# Side-chain changes in a minibinder against an Ekhidna response regulator

The target is a response regulator from Ekhidna sp., or possibly one domain of it.

Target sequence: MKLFTIDDDELIHKLYGLYLNDLMSGYRMESFFNGYDAIKYFEDHHSDGFDLPDLIILDINMPIMDGVEFLHQFNTIAPLLSKVPSIFIVTSCLLEEDYLRNLNYVTGVFNKPILKNTLKDMIFNQMQYD

Starting minibinder, 87 residues: SIKEKIKELSKFIKDTIKKALDKVKNGEKDLKEKINKAQDKLEDIKKELIKDIDSFDPEVLELYLKAKIAFYDLLKFFKKKEDKKKQ

Predicted structure:
């Protein structure tokens, strides 16, 4: 399983890594600190499924390119991908939850902070489709 | 300890919000100063955590994240209070 974590805070990426090390082995995680760097990655690596994620954990509030802007750009890239990830939005404010849940390619919306059990549910529910 | 610093900051932020809602002890200057103090402490905690990131367990990082969210709640409250004052 390959996961992208997109969040401007280095400490949140470390927390996710600690949780994943306890939950599973053999995962690959790539961390992006803004939406622009993540979009750039997809533009450069859209054809090889090994380089593409199965799951994205996306923060909304980021500098340079926020999570909503990332999703708008992702809409134009997604048809070109050989594999389309599941995207989970994390937010500290659920006032916009219905809007966020209706965005294309969004699998779910969660309140920040994401704790270990929530991360476990994201991963293992994703794996139940076979 | 860093854990105690984070808990003290979270309490300070939550108390600041509560006092501002009650309108008992906070003027705009006092609230702004408390926001700046909380911001400085949060930045200091982040720097300390980053310097020694492999030595902290998930509980410490979870506490930091909760303090960060509480701080953004305080900023949001302050902006709403400023907007109402202009009316």
């Amino acid at each position: 399983m390959k996961l992208f974590t997109i969040d401007d805070d280095e400490l949140i990426h470390k927390l996710y890594g600690l949780y994943l090390n306890d939950l599973m082995s053999g995962y690959r995680m790539e961390s992006f600190f803004n939406g622009y760097d993540a979009i750039k990655y997809f533009e450069d690596h859209h054809s090889d499924g090994f380089d593409l994620p199965d799951l994205i954990i996306l923060d909304i509030n980021m500098p340079i390119m926020d999570g909503v802007e990332f999703l708008h750009q992702f809409n134009t890239i997604a048809p070109l991908l050989s594999k389309v990830p599941s995207i989970f939005i994390v937010t500290s404010c659920l006032l916009e939850e219905d809007y966020l849940r209706n965005l294309n390619y969004v699998t779910g919306v969660f309140n920040k902070p994401i704790l270990k059990n929530t991360l476990k549910d994201m991963i293992f529910n994703q794996m139940q489709y076979d | 300890s860093i854990k105690e610093k984070i808990k003290e900051l979270s309490k300070f932020i939550k108390d600041t919000i509560k006092k501002a809602l009650d309108k008992v002890k906070n003027g705009e200057k006092d609230l702004k100063e408390k926001i700046n103090k909380a911001q400085d402490k949060l930045e200091d905690i982040k720097k300390e955590l980053i310097k020694d990131i492999d030595s902290f367990d998930p509980e410490v990082l979870e506490l930091y994240l909760k303090a960060k969210i509480a701080f953004y709640d305080l900023l949001k409250f302050f902006k709403k209070k400023e907007d109402k004052k202009k009316q």

The site on the target combines a helical surface (E10, L11, I12, K14, L15, L18, Y19 and D22) with the loop residues D9, S92, K112, P113 and L115. The binder faces it with helix 2, helix 3 and the loop between them.

All structures and binding outcomes described here are computational predictions, and none comes from an assay. Each step alters the parent sequence, meaning the best design so far, and is compared with it. Changes are always in the binder, and target residues are identified as such.

## Helix 3 and the connecting loop

Step 1, I69T, is predicted to strengthen binding. In helix 3, I69 rests against target S92 and K112. Threonine stays beside S92 and forms hydrogen bonds to it and to the backbone of target K112. A small side chain with a hydroxyl plausibly suits these polar loops better than a purely nonpolar one. I69T enters the parent sequence.

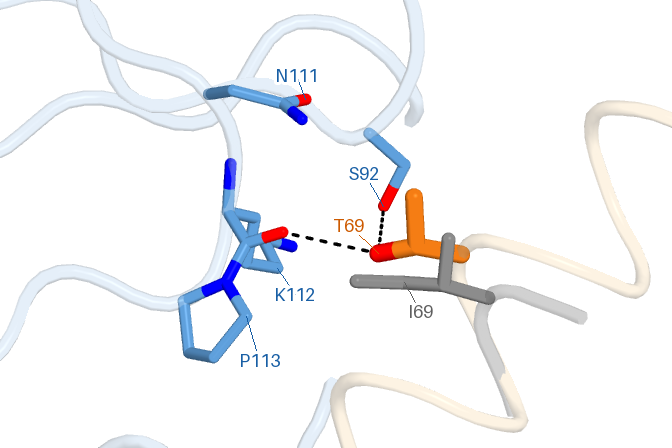
I69T beside target S92, K112 and P113, with the old side chain gray, the new one orange and target residues blue, as in all close-ups. Only one of the repeated predictions is pictured each time, with dashes for its possible hydrogen bonds; the text follows the consensus of the predictions, so the two can differ.

Step 2, I53V/P58N, is predicted to weaken binding. In the loop, the shorter valine keeps target K14 but no longer reaches target L11. On helix 3, asparagine adds target L15 and Y19 to the proline's contact with L18. Lost packing or a polar amide among leucines could be responsible, and neither change is kept.

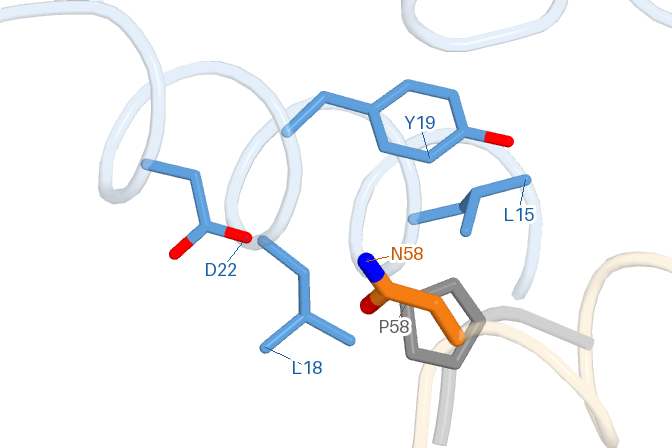
P58N with target L15, L18, Y19 and D22.

In step 3, K66I/Y72E leaves predicted binding about the same. Either residue at 66 touches target P113. E72 replaces the tyrosine's packing against target S92 with a hydrogen bond and makes a salt bridge to target K112, while T69 loses its bond to that lysine's backbone. Gains and losses may cancel, and the parent sequence stands.

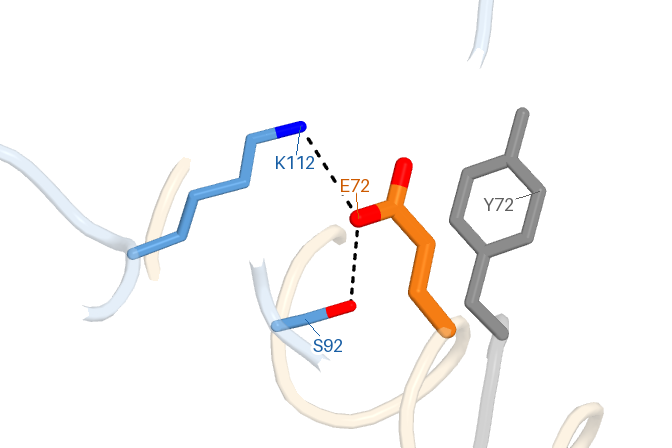
Y72E with target S92 and K112.

## Around target D9, E10, L11 and K14

For step 4, I53V/Y64Q, the predicted effect is strongly negative. V53 again lets go of target L11. In helix 3, Q64 still touches that leucine but lacks the tyrosine's packing and hydrogen bond with target D9. The larger penalty than in step 2 suggests that position 64 matters, though this pair does not isolate it. Both changes are dropped.

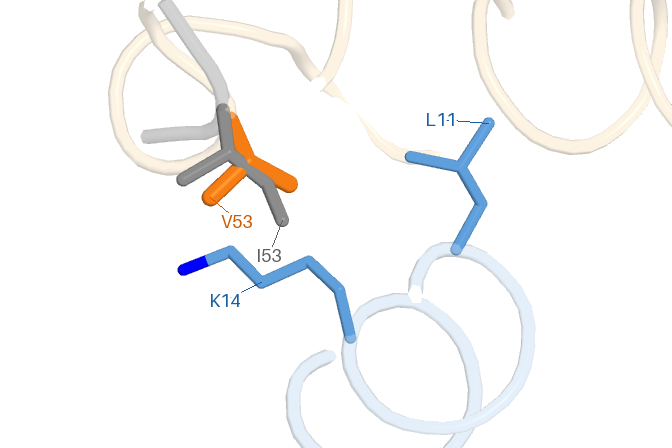
I53V with target L11 and K14.

Step 5 introduces I50L/E62K and is predicted to destabilize the complex. L50, in helix 2, extends its contacts from target L11 to E10 and K14. K62 gives up the glutamate's hydrogen bond to target Y19 and its packing against L15 and L115, and only grazes target P113. The binder shifts, breaking the salt bridge from its D54 to target K14. The charge reversal may drive this rearrangement, and the pair is discarded.

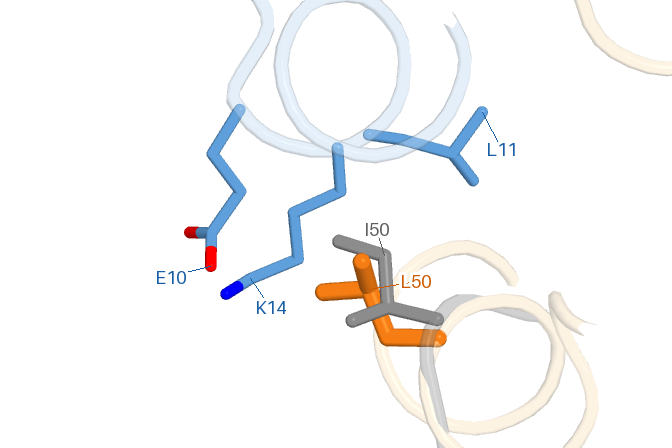
I50L with target E10, L11 and K14, the old binder laid onto the new pose.

K46L/D54R, in step 6, is predicted to be very harmful. In the parent sequence, K46 on helix 2 pairs with target E10, and D54 in the loop pairs with target K14. The variant has no reliable modelled placement, so its contacts cannot be read. Removing both salt bridges and setting an arginine near a lysine is a plausible cause. Neither change is retained.

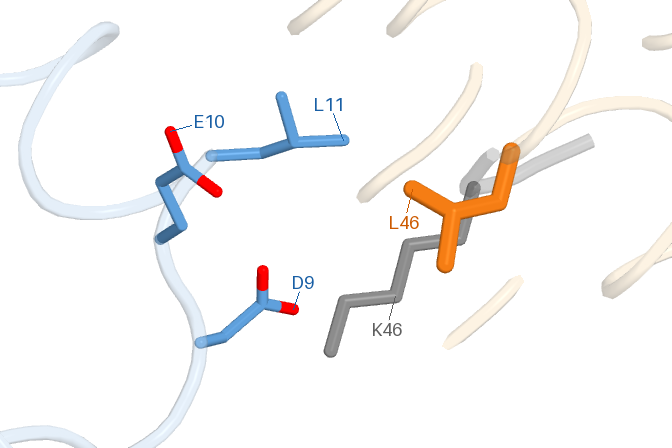
K46L with target D9, E10 and L11.

Step 7, K46Q/L65A, is predicted to stabilize the complex. Q46 trades the salt bridge with target E10 for packing against target L11. In helix 3, A65 keeps target P113 but loses I12. Meanwhile I53 gains target E10, and T69 lies against target K112 instead of bonding to its backbone. The smaller alanine may let the helix settle, but the contacts do not clearly explain the gain. Both changes join the parent sequence.

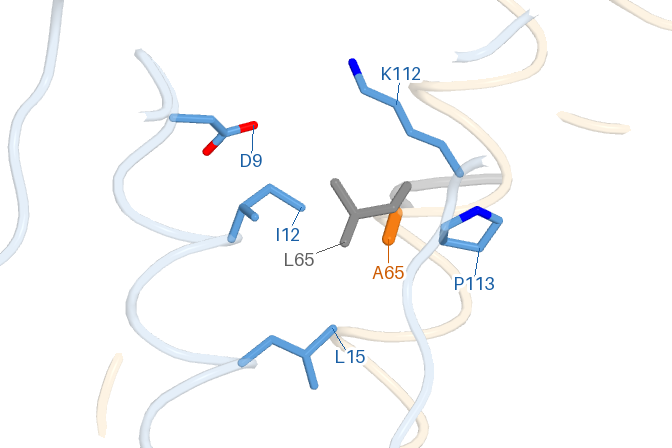
L65A with target D9, I12, L15, K112 and P113.

## The middle of the interface and its flanks

In step 8, E62Y/Y64L is predicted to weaken binding greatly. Y62 lies against target L15, P113 and L115 without the glutamate's hydrogen bond to target Y19. L64 keeps target L11 but loses D9, and I50 and I53 both leave L11. Nonpolar contact apparently cannot replace the lost hydrogen bonds, and the parent sequence is unchanged.

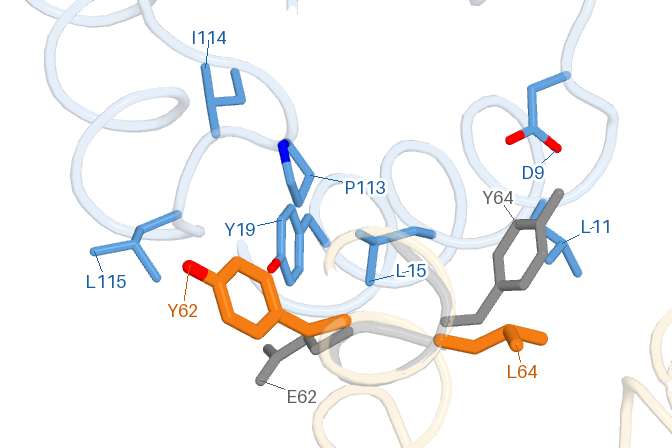
E62Y/Y64L with target D9, L11, L15, Y19, P113 and L115.

Step 9, L61E/K76S, has a strongly negative predicted effect. On helix 3, L61 normally sits against target K14 and L15, and K76 against target C93. No dependable arrangement emerges for the variant, which is set aside. Placing a carboxylate in a largely nonpolar contact is probably costly, although the serine's share is not separated.

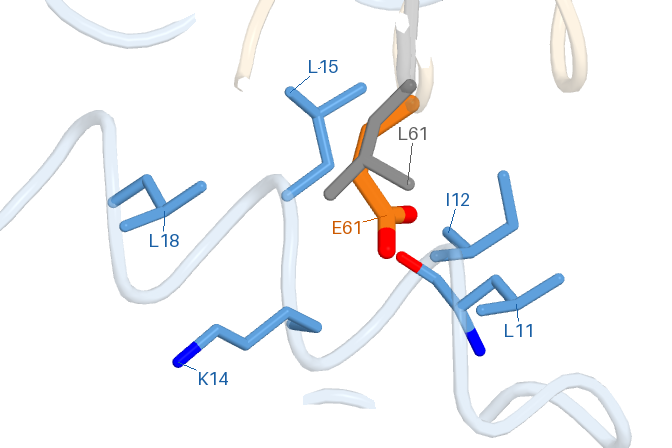
L61E with target L11, K14, L15 and L18, the variant laid onto the earlier design's pose.

With L61F/D73E, step 10 is predicted to be harmless but brings no gain. F61 adds target L11 and L18 to the leucine's contacts, while its neighbor E62 loses target L15. Farther along helix 3, E73 only brushes target S92, to which the aspartate forms a hydrogen bond. Position 61 seems to have room for a larger hydrophobic group, but the pair is not adopted.

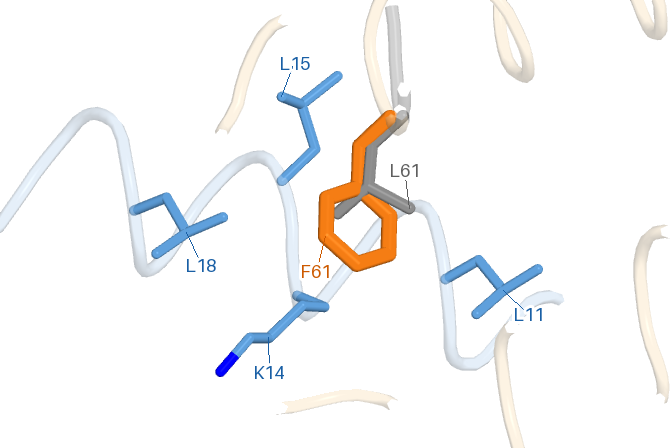
L61F with target L11, K14, L15 and L18.

Step 11, I53N, is predicted to destabilize the complex. Isoleucine reaches from the loop to target E10, L11 and K14, whereas asparagine holds no lasting contact. The leucine and the hydrocarbon stems of the two charged residues likely offer a surface better suited to a nonpolar partner. I53 stays.

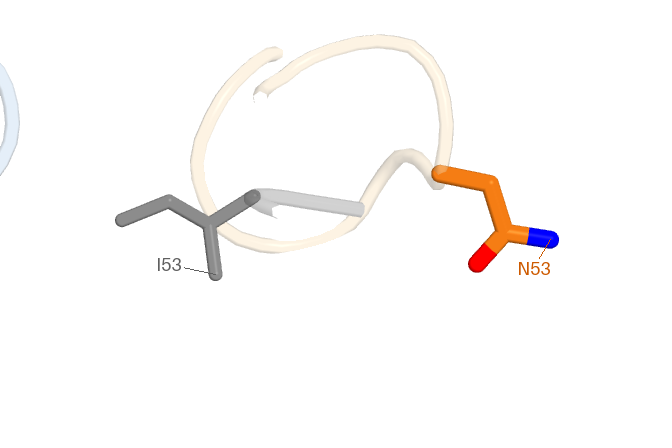
I53N, the old binder laid onto the new pose, with no target residue close enough to be drawn.

L49I/T69V, in step 12, is predicted to be harmful. Position 49 in helix 2 still touches target L11, while V69 keeps target K112 and exchanges S92 for P113. Elsewhere, new contacts include a hydrogen bond from Q46 to target D9, but I53 loses target E10 and L11, and D54 loses its salt bridge. The disturbed loop may outweigh the gains. Neither change is carried forward.

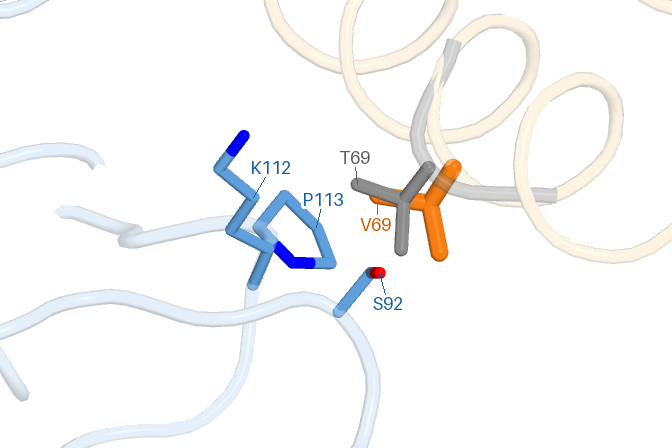
T69V with target S92, K112 and P113.

## Along helix 3, from target Y19 to D9

Step 13, E62D, is predicted to weaken binding severely. Glutamate lies along target L15, Y19 and L115 and forms a hydrogen bond to the tyrosine. With aspartate, the binder cannot be placed with confidence. The charge is the same and the chain is one methylene shorter, so reach appears to be essential here. E62 is retained.

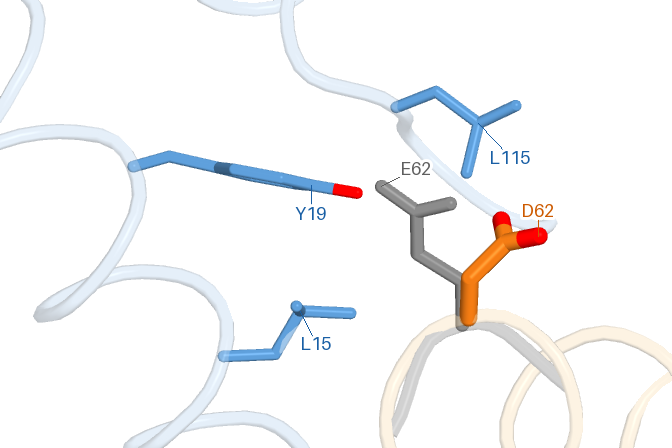
E62D with target L15, Y19 and L115, the variant laid onto the earlier design's pose.

For step 14, P58I/K76A, the predicted effect is positive. I58 keeps the proline's contact with target L18 and adds Y19, while A76 gives up target C93. Asparagine also reaches these helical residues in step 2, so nonpolar character may matter more than contact alone, although neither step isolates position 58. Both changes enter the parent sequence.

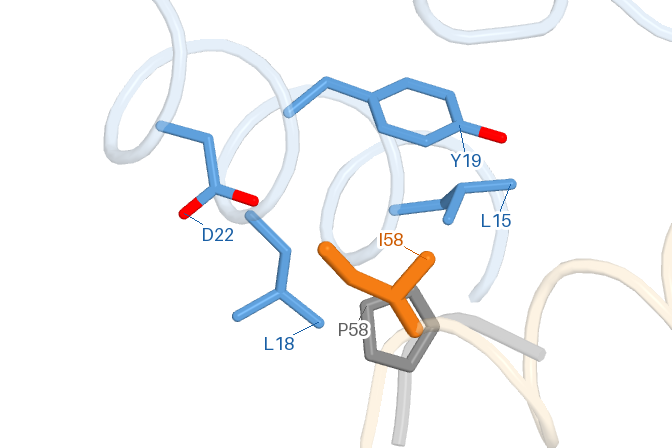
P58I with target L15, L18, Y19 and D22.

Step 15, T69V/Y72N, is predicted to be about neutral. By now T69 rests against target K112 and P113, and the similarly shaped valine does the same. Y72 only skims target S92, so little seems lost when asparagine makes no steady contact. This hints that L49I contributes to the penalty in step 12, though the backgrounds differ. The parent sequence stands.

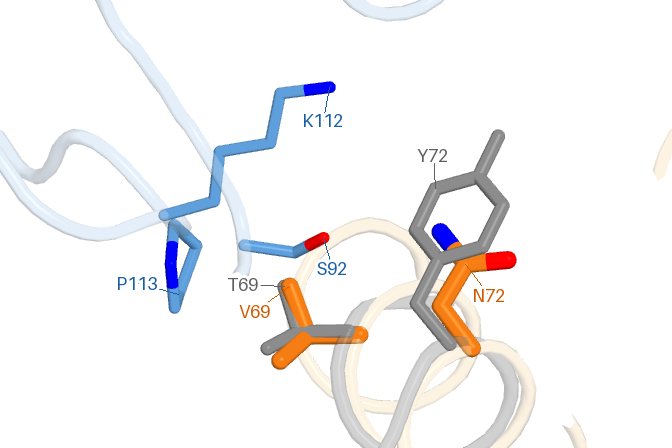
T69V/Y72N with target S92, K112 and P113.

In step 16, L61V is predicted to weaken binding. Valine still meets target L15 but falls short of K14, and E62 loses its own contact with target L15. Together with the tolerated phenylalanine, this suggests that position 61 needs a hydrophobic group with at least leucine's reach. L61 stays.

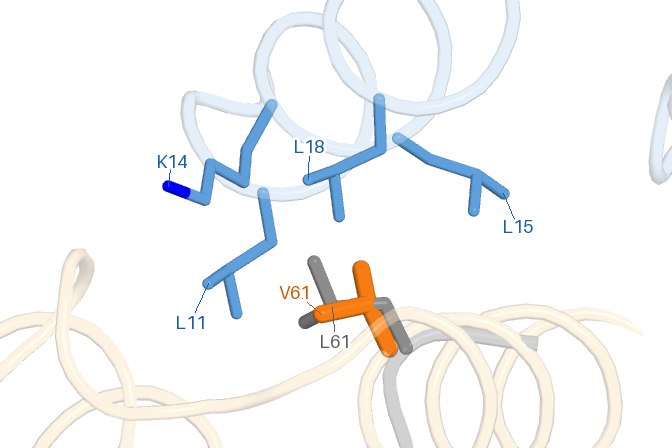
L61V with target L11, K14, L15 and L18.

Step 17, Y64F, is predicted to destabilize the complex markedly and is not kept. The ring still touches target L11, but without the hydroxyl both the hydrogen bond and the packing with target D9 disappear. Contacts also rearrange at Q46, A65 and T69. This single change points to the hydroxyl's bond as a key interaction, consistent with the glutamine and leucine variants, which also lack it.

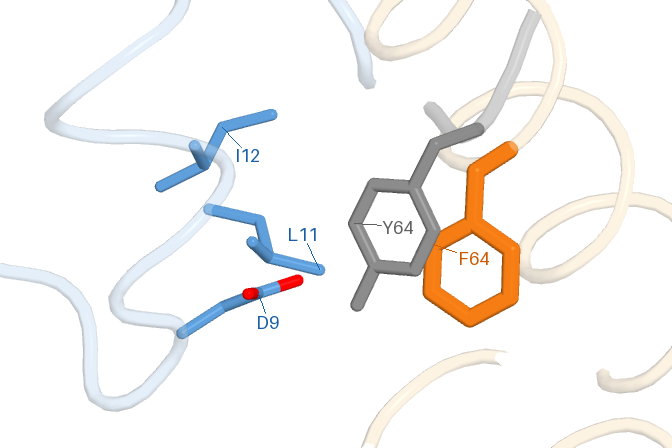
Y64F with target D9, L11 and I12.

## The edge near target S92 and K112

Step 18 applies K66I/Y72E to the present parent sequence, and predicted binding hardly moves. E72 forms a salt bridge with target K112, and K68 gains packing against target D9. However, I66 loses the lysine's contact with target L115 and scarcely meets P113, while E62 loses target L15 and L115. These effects may offset each other, and the pair is left out.

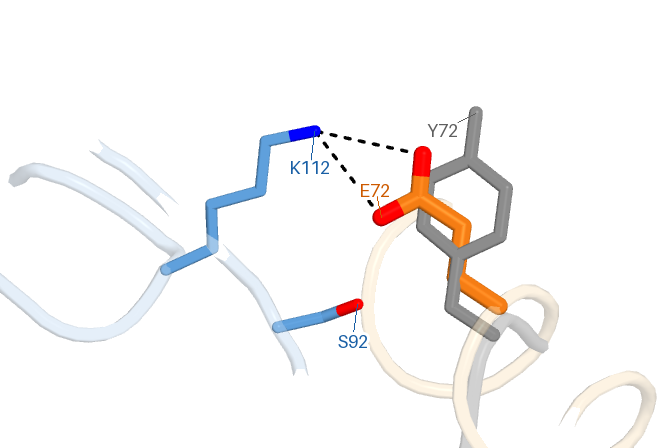
Y72E, made alongside K66I, with target S92 and K112.

Step 19 makes Y72E alone, with essentially no predicted effect. In place of the tyrosine's glancing contact, glutamate packs and forms a hydrogen bond with target S92, and makes a salt bridge to target K112. At the edge of an interface, such bonds may only repay the cost of displacing water. Y72 remains.

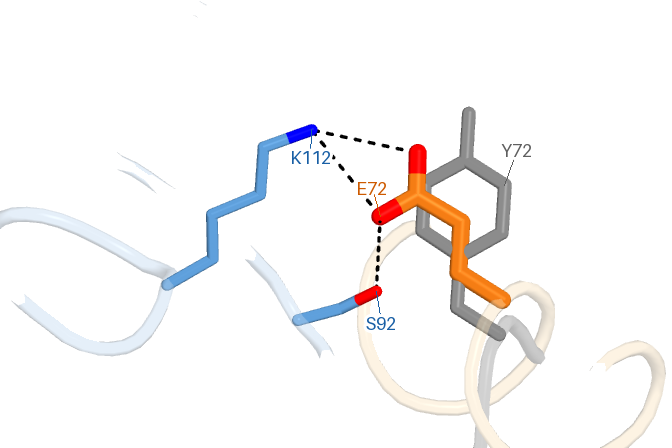
Y72E with target S92 and K112.

## What the target asks of a binder

The best design is the parent sequence from step 14, carrying K46Q/P58I/L65A/I69T/K76A. It is predicted to bind far better than the starting design, and its interface is modelled with confidence.

Final sequence: SIKEKIKELSKFIKDTIKKALDKVKNGEKDLKEKINKAQDKLEDIQKELIKDIDSFDIEVLELYAKAKTAFYDLLAFFKKKEDKKKQ

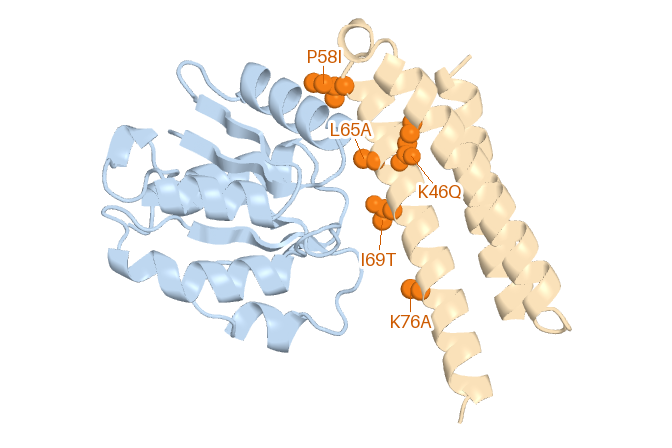
The whole final complex, with the target pale blue, the binder pale orange and the side chains that differ from the start as orange spheres.

The predictions favor precisely placed hydrogen bonds from helix 3: tyrosine at 64 for target D9, and glutamate at 62 for target Y19. Even the conservative replacements phenylalanine and aspartate carry large predicted penalties.

Around these anchors, they favor nonpolar side chains long enough to cover target L11, K14, L15 and L18. That means isoleucine at 53, leucine or perhaps phenylalanine at 61, and probably isoleucine at 58. The final model also keeps L49 and I50 against target L11, along with salt bridges from D54 to target K14 and from K68 to target D9.

Near the target's loops, threonine is favored over isoleucine at 69, although its early hydrogen bonds do not persist. Glutamine at 46 and alanine at 65 are supported only as a pair, as are isoleucine at 58 and alanine at 76. An added salt bridge from position 72 brings no predicted gain.

The predictions argue against shortening position 61, putting polar groups at 53 or 61, and disturbing Y64 or E62. Charge reversals at 54 and 62 also look unfavorable, though each appears only alongside another change.